# Mutating a minibinder against a phage protein

The target is a phage protein, or possibly one domain of it: MTLLEIKNHLEALNQIAFQLPNGNLVPSHFHVTEVGKIDKNFIDCGGTVRTESVVNFQLWEANDYDHRLHPEKLVSIIELSQRLLKLDENLDIEVEYQDETIQKYNLDINNGVFQLTSKFTDCLAKDNCGIPQEKPKKNLNQLTQPANTCTPNSGCC

The starting design is a 72-residue minibinder: GPEIFYFRIEGPNMTAEVIYDRRLNILRVRFYRLYDDGNGFYSETRESIFFLDDDDDSFRYFYRRFFRLFRF

Computed backbone of the complex, before any changes:
């Protein structure tokens, strides 16, 4: 489902529901806390540099059990994000949601209920493509870097 | 307080930039990460809008999300 397609569906809906692959609903007091664009760059089987891009939505619920996200509010969130991030409406949507662990889903719709479907992690492996093993280089110091800078919660900056 | 503030985190194989826009009550985050295991090149760029809708836990949510997502 593309960014354009979800907006079209939302215009015809009175309420929003997301269904997990196990048939359970995401709790009705969920928020969309993040909208993002993810660009993954790699080399394919033919040695061509490729970019795969998705729009990512993060669903999350807290203890505000009376909260309800209405379709028109989600459209406004999408349109703001599209303007600020210059999102292509033809990009596919990935949904992240944490039940026990954070998982990534594809997005479909059935009978006015959004369907979160299982997504396989992309692999740059050499399997049947004949590509040399094309993986990012490791940095030997990567274990030490992110924790030593400003965080937004400290009021730093 | 300031309408907008900014900070940047740099590592050997990752960069994150965060802008708080107080007028829109959002965080704009640009994250770049480079992967290399000696066999090839793979990179990921993420540009996100975080919506700080409601309460005093908004920055705490962002902080927990940021560190969990990137596994420091």
């Amino acid at each position: 489902m593309t960014l354009l397609e979800i907006k079209n569906h939302l215009e015809a809906l009175n309420q929003i529901a997301f269904q997990l692959p196990n048939g359970n609903l995401v709790p009705s007091h969920f928020h969309v806390t993040e909208v993002g664009k993810i660009d993954k760059n790699f080399i394919d089987c033919g040695g061509t540099v490729r970019t795969e891009s998705v729009v990512n939505f993060q669903l999350w619920e807290a203890n505000d059990y009376d909260h309800r996200l209405h379709p028109e509010k989600l459209v406004s969130i999408i349109e703001l994000s599209q303007r600020l991030l210059k999102l292509d409406e033809n990009l596919d949507i990935e949904v992240e949601y944490q039940d026990e662990t954070i998982q990534k889903y594809n997005l479909d719709i059935n009978n006015g209920v959004f369907q979160l479907t299982s997504k396989f992690t992309d692999c740059l492996a050499k399997d049947n493509c004949g590509i040399p093993q094309e993986k990012p280089k490791k940095n030997l110091n990567q274990l030490t870097q992110p924790a030593n800078t400003c965080t937004p919660n400290s009021g730093c900056c | 307080g300031p309408e907008i503030f900014y900070f940047r985190i740099e590592g050997p194989n990752m960069t994150a930039e965060v802008i708080y826009d107080r007028r829109l009550n959002i965080l704009r985050v640009r994250f770049y990460r480079l992967y290399d295991d000696g066999n090839g090149f793979y990179s990921e760029t993420r540009e996100s809008i975080f919506f700080l809708d409601d309460d005093d836990d908004s920055f705490r949510y962002f902080y927990r999300r940021f560190f969990r997502l990137f596994r420091f």

Every structure and outcome here is computed, and none is measured.

The binder's fourth strand pairs backbone to backbone with a target strand, from Thr33 to Asn41. Binder Ile49 and Phe51 reach toward a target helix carrying Ile77, Leu84 and Leu85, while binder Arg46 and Arg65 form salt bridges with target Glu34 and Glu96.

Each trial mutates the best design so far, called the reference, and is compared with it. Residues belong to the binder unless identified as the target's.

## Trial 1: valine in place of Leu34, arginine in place of Asp54, glutamate in place of Arg68

What do two charge reversals and a smaller side chain do? Predicted binding is essentially unchanged, and the reference stays. On the binder's helix, Arg68 rests against target Ile102, a contact that glutamate gives up, so it appears dispensable. Val34 only grazes the target, and position 54 stays clear.

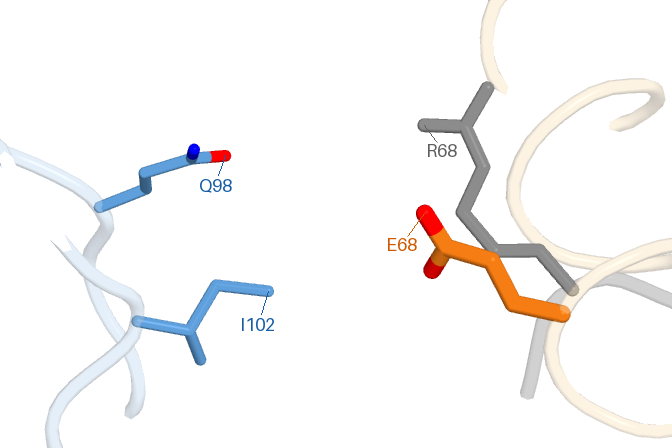
Glutamate in place of Arg68 near target Gln98 and Ile102, with the old side chain gray, the new one orange and target residues blue. These views use one predicted model apiece and draw its polar contacts as dashes; the text goes by what most predictions agree on, which may be fewer bonds.

## Trial 2: threonine in place of Ile9, glutamate in place of Ser43, tyrosine in place of Ile49

How does this more polar trio fare? Computed binding goes down. Glu43 keeps serine's hydrogen bonds to target Asn41, and position 9 has no lasting contact. Tyr49 still lies against target Leu84 and Leu85, but the binder shifts, and Arg28 and Arg46 lose hydrogen bonds to target Leu84 and Asn56. The bulky ring may fit poorly, though it is not tested alone.

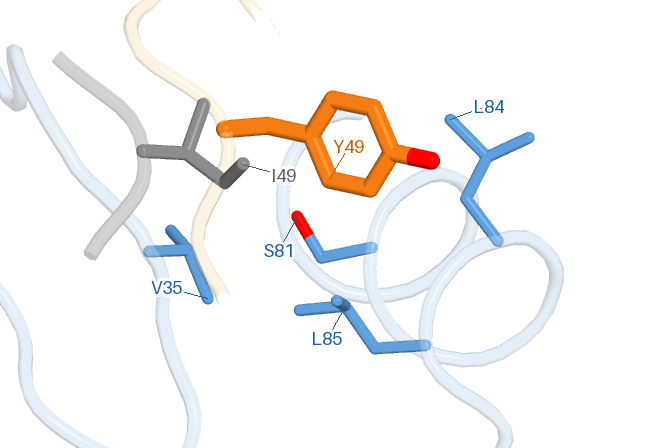
Tyrosine in place of Ile49, with target Val35, Ser81, Leu84 and Leu85.

## Trial 3: methionine in place of Glu10, proline in place of Gly38, glycine in place of Ser43

Does the pairing strand need a side chain at 43? The calculation finds little difference, so nothing is kept. Glycine loses serine's side-chain hydrogen bond to target Asn41 but preserves the backbone pairing. Positions 10 and 38 stay off the target, while new contacts from Gly40 and Phe41 may compensate.

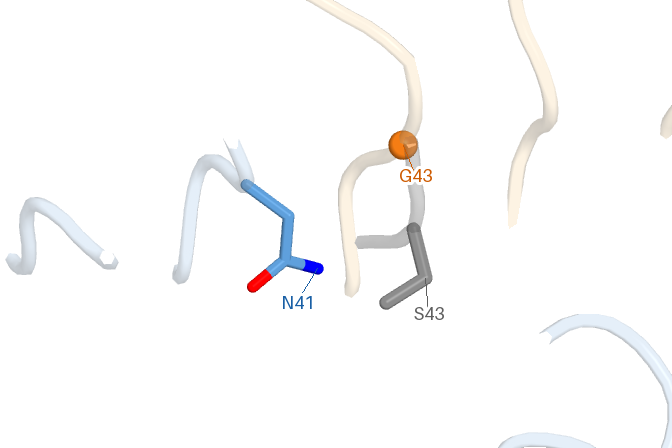
Glycine in place of Ser43, beside target Asn41.

## Trial 4: lysine in place of Gly11, glutamate in place of Asn39, aspartate in place of Ile49

What happens when these positions become charged? The design is less likely to bind, by the model. The loop positions, 11 and 39, make no steady contact. Asp49 keeps its backbone bond to target Val35 and touches target Leu85, but loses Leu84. A carboxylate is costly to bury among leucines, and together with trial 2 this suggests that the spot prefers an aliphatic side chain.

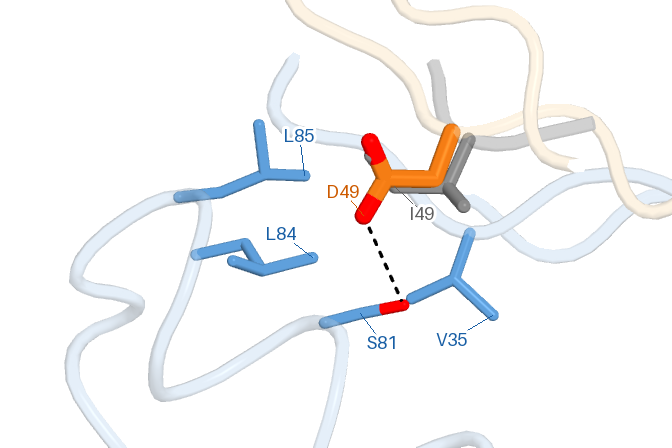
Aspartate in place of Ile49 near target Val35, Leu84 and Leu85, with the old binder overlaid on the new pose.

## Trial 5: glutamate in place of Ser43, arginine in place of Tyr61

What about an acid on the strand and a base on the helix? Predicted binding is improved, and this design becomes the reference. Glu43 bonds to target Asn41 as serine does. Arg61 stays against target Trp60 but gives up tyrosine's contacts with target Thr33. Arginine can stack favorably on an aromatic ring, yet the contacts offer no clear explanation, and neither mutation can be credited alone.

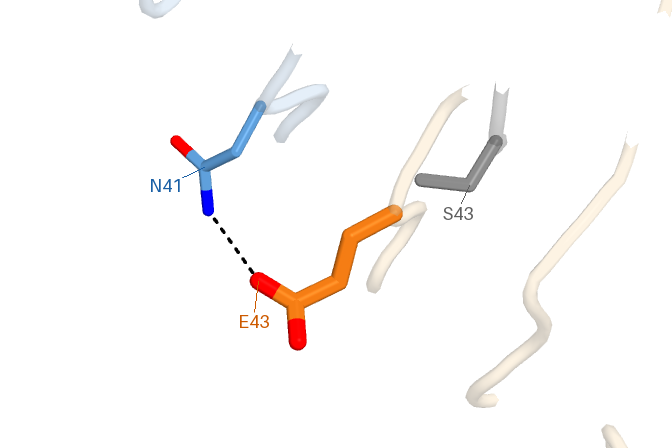
Glutamate in place of Ser43, beside target Asn41.

## Trial 6: isoleucine in place of Thr45, valine in place of Phe50

How does the pairing strand take two branched, nonpolar residues? Computed binding holds about level, leaving the reference as it is. Ile45 keeps the backbone bond to target Asp39, and Val50 leans on target Glu34 as phenylalanine does. Both residues suit strands, which may explain the tolerance, although Arg65 loses its salt bridge to target Glu96.

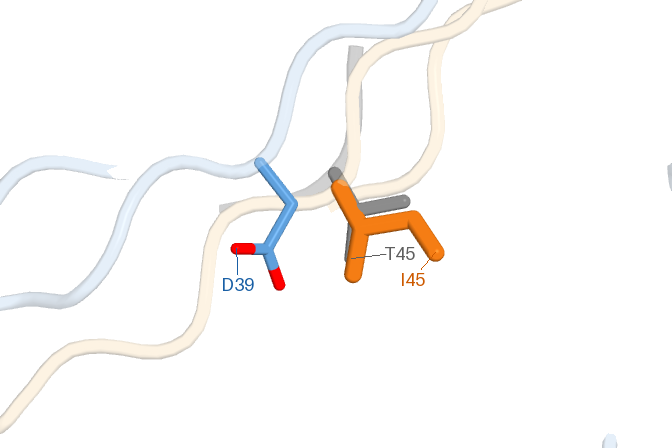
Isoleucine in place of Thr45 beside target Asp39, with the old binder overlaid on the new pose.

## Trial 7: glutamine in place of Asn39, tyrosine in place of Phe51

Is a hydroxyl on this ring useful? The pair is neither favored nor disfavored by the calculation, and is not kept. Tyr51 retains contact with target Val35 and Ile77, reaches target Leu80, and adds hydrogen bonds to target Ile77 and Ser81. Those bonds may merely repay the cost of taking the hydroxyl out of water. Position 39 only brushes the target.

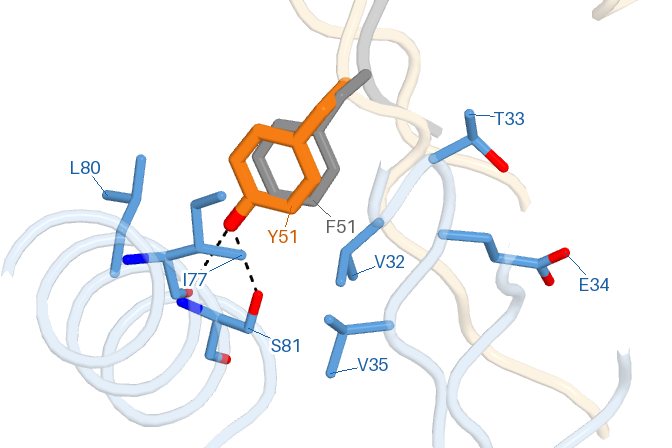
Tyrosine in place of Phe51, with target Val35, Ile77, Leu80 and Ser81.

## Trial 8: leucine in place of Tyr35, phenylalanine in place of Tyr42, serine in place of Glu44

What comes of trimming these strand residues? The combination is computed to be unfavorable. Phe42 still lies on target Phe42 and adds target Lys40, while position 35 stays clear. Serine is too short to match Glu44's packing against target Ile38 and Lys40, and Glu43 loses its side-chain bond to target Asn41. Weaker contact along this stretch is a plausible cause.

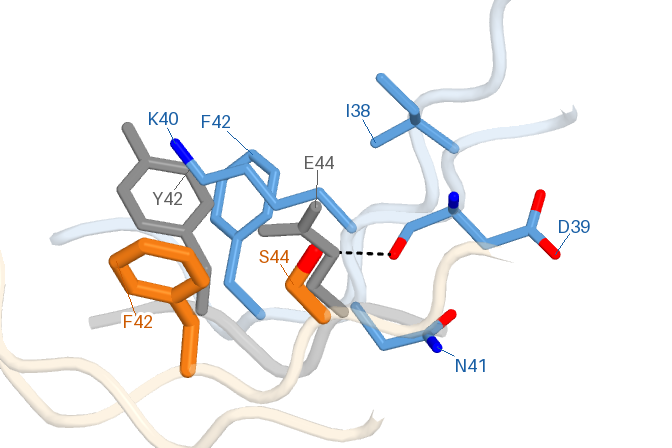
Phenylalanine in place of Tyr42 and serine in place of Glu44, along target Ile38 to Phe42.

## Trial 9: valine in place of Pro12, alanine in place of Arg33, glutamate in place of Leu69

Do these peripheral positions matter? Predicted binding hardly moves, and the reference stands. Glu69 comes close to target Glu96, a like charge, whereas leucine has no steady contact. New packing by Asn39 and Phe41 may offset any repulsion. Val12 and Ala33 offer the target little.

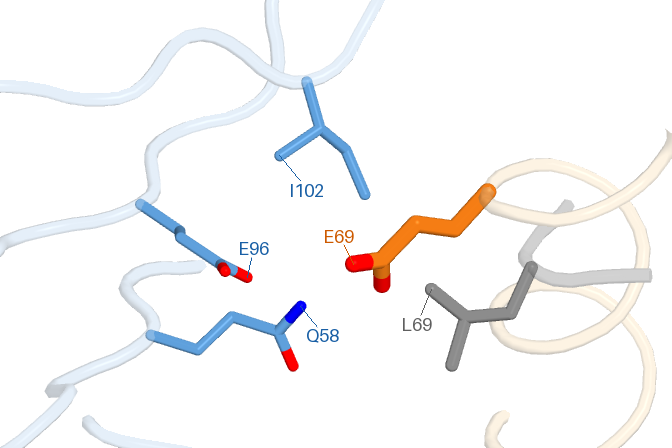
Glutamate in place of Leu69 near target Gln58, Glu96 and Ile102, with the old binder overlaid on the new pose.

## Trial 10: lysine in place of Glu43, leucine in place of Glu47

What if the pairing strand gives up these acids? Computed binding falls. The backbone bonds to target Asn41 and Lys37 survive, but Lys43 lacks glutamate's side-chain bond to Asn41. Glycine also lacks it in trial 3, without an overall penalty, so that loss is a weak explanation. Removing negative charge near target Lys37 may matter more.

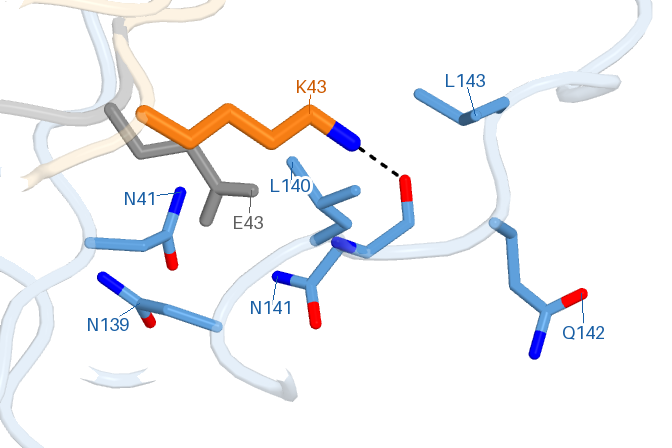
Lysine in place of Glu43 near target Asn41 and Asn139 to Leu143, with the old binder overlaid on the new pose.

## Trial 11: leucine in place of Phe5, valine in place of Gly40

What follows from changing the first strand and a loop? The design is more likely to bind, by the model, and takes over as the reference. Leu5 stays off the target, and Val40 just reaches target Leu124. Its neighbor Phe41 now settles against target Asn41, Phe42 and Ile43. Valine may steady the start of the pairing strand, though Leu5 could also contribute through the fold.

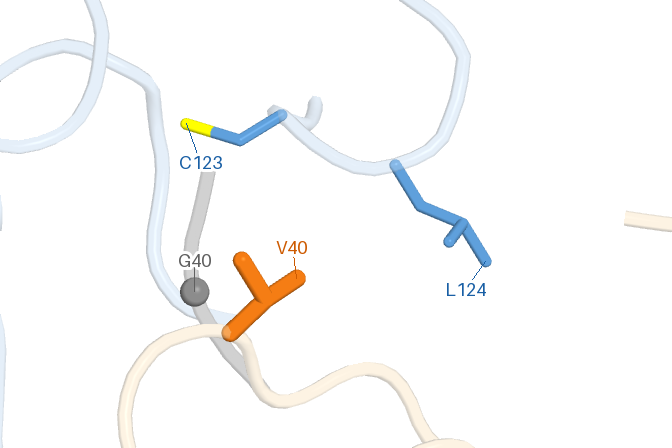
Valine in place of Gly40, near target Cys123 and Leu124.

## Trial 12: glutamate in place of Thr45, glutamate in place of Arg64

How is extra negative charge received? Predicted binding is about the same, so the reference remains. Glu45 keeps the backbone bond to target Asp39, again suggesting tolerance at this position, and position 64 makes no steady contact. Elsewhere, Glu44 gains a salt bridge to target Lys104, while Arg28 and Phe41 lose contacts.

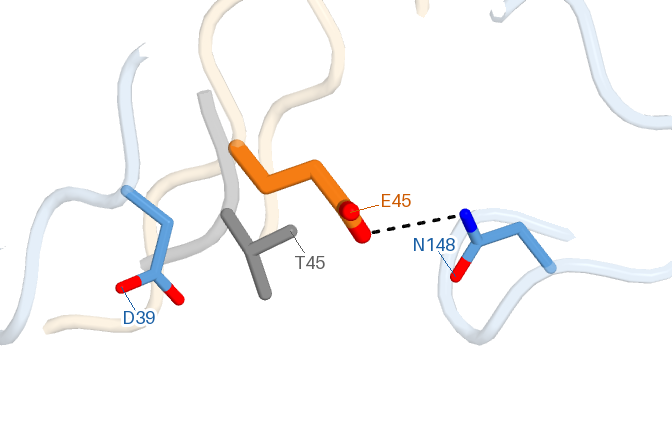
Glutamate in place of Thr45, with target Asp39 and Asn148.

## Trial 13: phenylalanine in place of Leu27, glycine in place of Ser48

What results from enlarging one side chain and removing another? The calculation disfavors the pair. Ser48 packs against target Glu34 and hydrogen-bonds to it, while glycine does neither and is a poor strand former. Phe27 comes to touch target Glu34, but apparently cannot substitute for the serine.

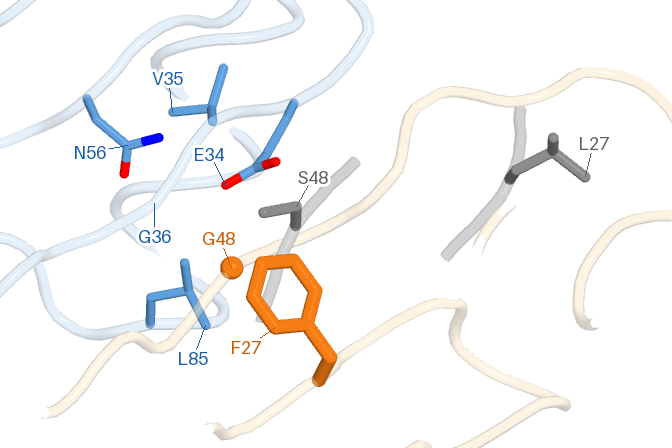
Glycine in place of Ser48 and phenylalanine in place of Leu27, with target Glu34, Val35, Gly36 and Asn56.

## Trial 14: leucine in place of Asn39, valine in place of Glu47, leucine in place of Phe72

Where does this aliphatic trio lead? Computed binding drops sharply, and the binder adopts a different pose. Position 47 loses its backbone bond to target Lys37 and its contact with target Leu85. Leu39 lands on target Val32, Thr33 and Ile77, where Asn39 has no contact, and position 72 stays clear. The added hydrophobic surface may encourage a competing arrangement.

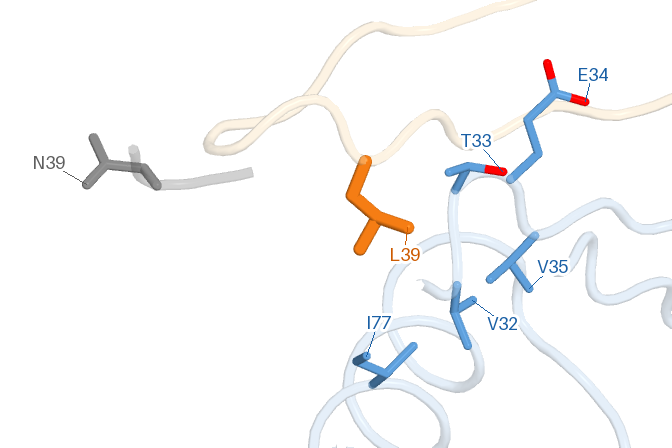
Leucine in place of Asn39 near target Val32, Thr33 and Ile77, with the old binder overlaid on the new pose.

## Trial 15: methionine in place of Ser48, glutamine in place of Phe51

How do long, flexible side chains behave here? Predicted binding is reduced. Met48 touches target Gly36 and Gln58 but cannot replace serine's hydrogen bond to target Glu34, and Arg46 loses its salt bridge there too. Gln51 trades the ring's packing on target Val35 and Ile77 for target Leu80, and its backbone bond to target Thr33 disappears. Either mutation could be responsible.

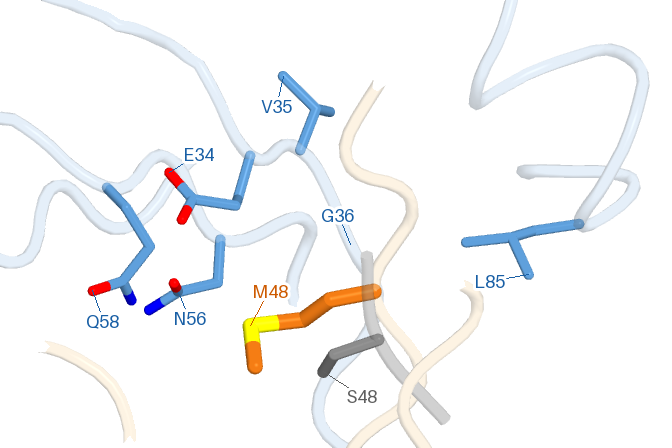
Methionine in place of Ser48, with target Glu34, Gly36, Asn56 and Gln58.

## Trial 16: arginine in place of Ile26, aspartate in place of Leu52

What does charge do at these strand positions? There is no clear change in computed binding, and neither mutation is kept. Ile26 only skims target Leu84, whereas Arg26 hydrogen-bonds to its backbone. Arg28 loses its own bond there, so one arginine seems to stand in for the other. Asp52 makes only slight contact with target Thr33.

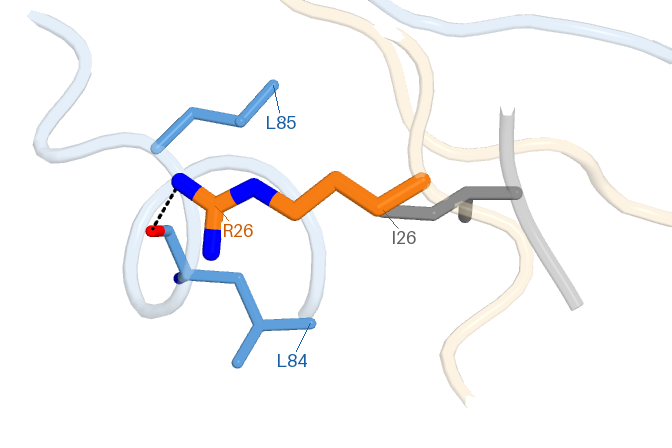
Arginine in place of Ile26 near target Leu84 and Leu85, with the old binder overlaid on the new pose.

## Trial 17: isoleucine in place of Leu34, arginine in place of Glu47

What if position 47 turns positive? The model rates this design less likely to bind. Arg47 loses glutamate's backbone pairing with target Lys37 and its contact with target Leu85, while Ile34 stays away. Repulsion from the lysine is plausible. Since trials with leucine and valine here also fare worse, the common factor may be losing glutamate.

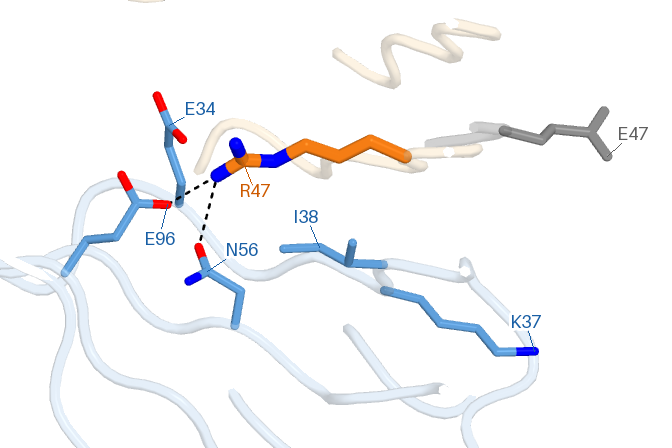
Arginine in place of Glu47 near target Glu34, Lys37 and Ile38, with the old binder overlaid on the new pose.

## Trial 18: arginine in place of Asn13, glycine in place of Arg28

Can an arginine move from a strand to a loop? Predicted binding is greatly reduced, and no reliable placement of the binder emerges. In the reference, Asn13 has no steady contact and Arg28 bonds to the backbone of target Leu84. Trial 12 loses that bond without an overall penalty, so damage to the third strand by glycine is another possibility. The cause remains uncertain.

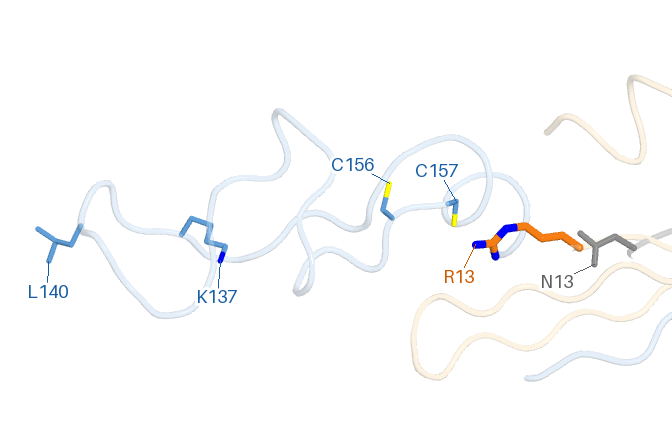
Arginine in place of Asn13, with target Lys137, Leu140, Cys156 and Cys157.

## Trial 19: phenylalanine in place of Leu27, lysine in place of Arg33, asparagine in place of Asp53

What do these fairly conservative mutations achieve? Computed binding goes up, making this the new reference. Asp53, in the loop after the pairing strand, scarcely meets target His31, but asparagine forms a hydrogen bond with it. Phe27 and Lys33 make no steady contact. The amide, able to donate as well as accept, is the visible candidate, though its effect is not isolated.

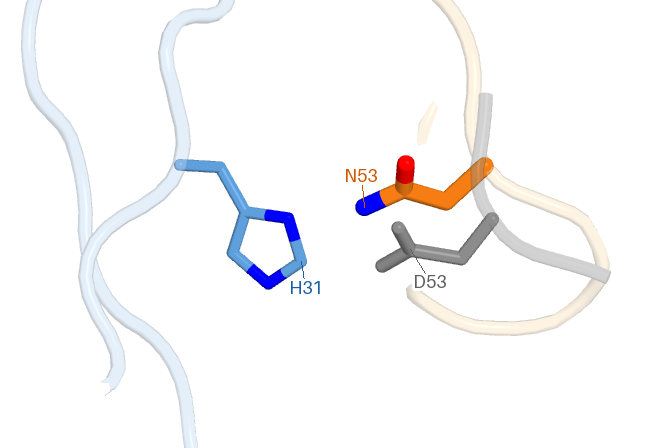
Asparagine in place of Asp53, beside target His31.

## The resulting design

The best design overall comes from trial 19: GPEILYFRIEGPNMTAEVIYDRRLNIFRVRFYKLYDDGNVFYEETRESIFFLNDDDDSFRRFYRRFFRLFRF

It carries Glu43 and Arg61 from trial 5, Leu5 and Val40 from trial 11, and Phe27, Lys33 and Asn53 from trial 19. By the model, it is much more likely to bind than the starting design, and its interface is predicted with confidence.

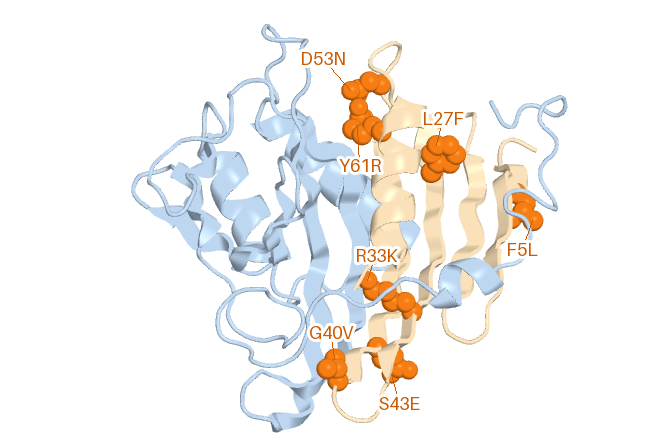
The final complex, with the target pale blue, the binder pale orange and side chains that differ from the start as orange spheres.

## What this target wants

The predictions favor a binder strand, Phe41 to Phe51, paired along target Thr33 to Ile43. Position 49 suits isoleucine against target Leu84 and Leu85, and position 51 suits an aromatic ring against target Val35 and Ile77. Target Glu34 is best met by a small hydrogen-bond donor at 48, with arginines at 46 and 65 bridging to it and to target Glu96.

The favored designs also keep glutamate at 44 and 47, and Arg28 near the backbone of target Leu84. At the strand's ends, Val40 and Asn53 accompany gains in predicted binding, as do Glu43 and Arg61. Positions 45 and 50 appear more tolerant.

The calculations argue against tyrosine or aspartate at 49, glycine or methionine at 48, glutamine at 51, serine at 44, glycine at 28 and replacing Glu47. Each warning is an inference from mutations made in combination.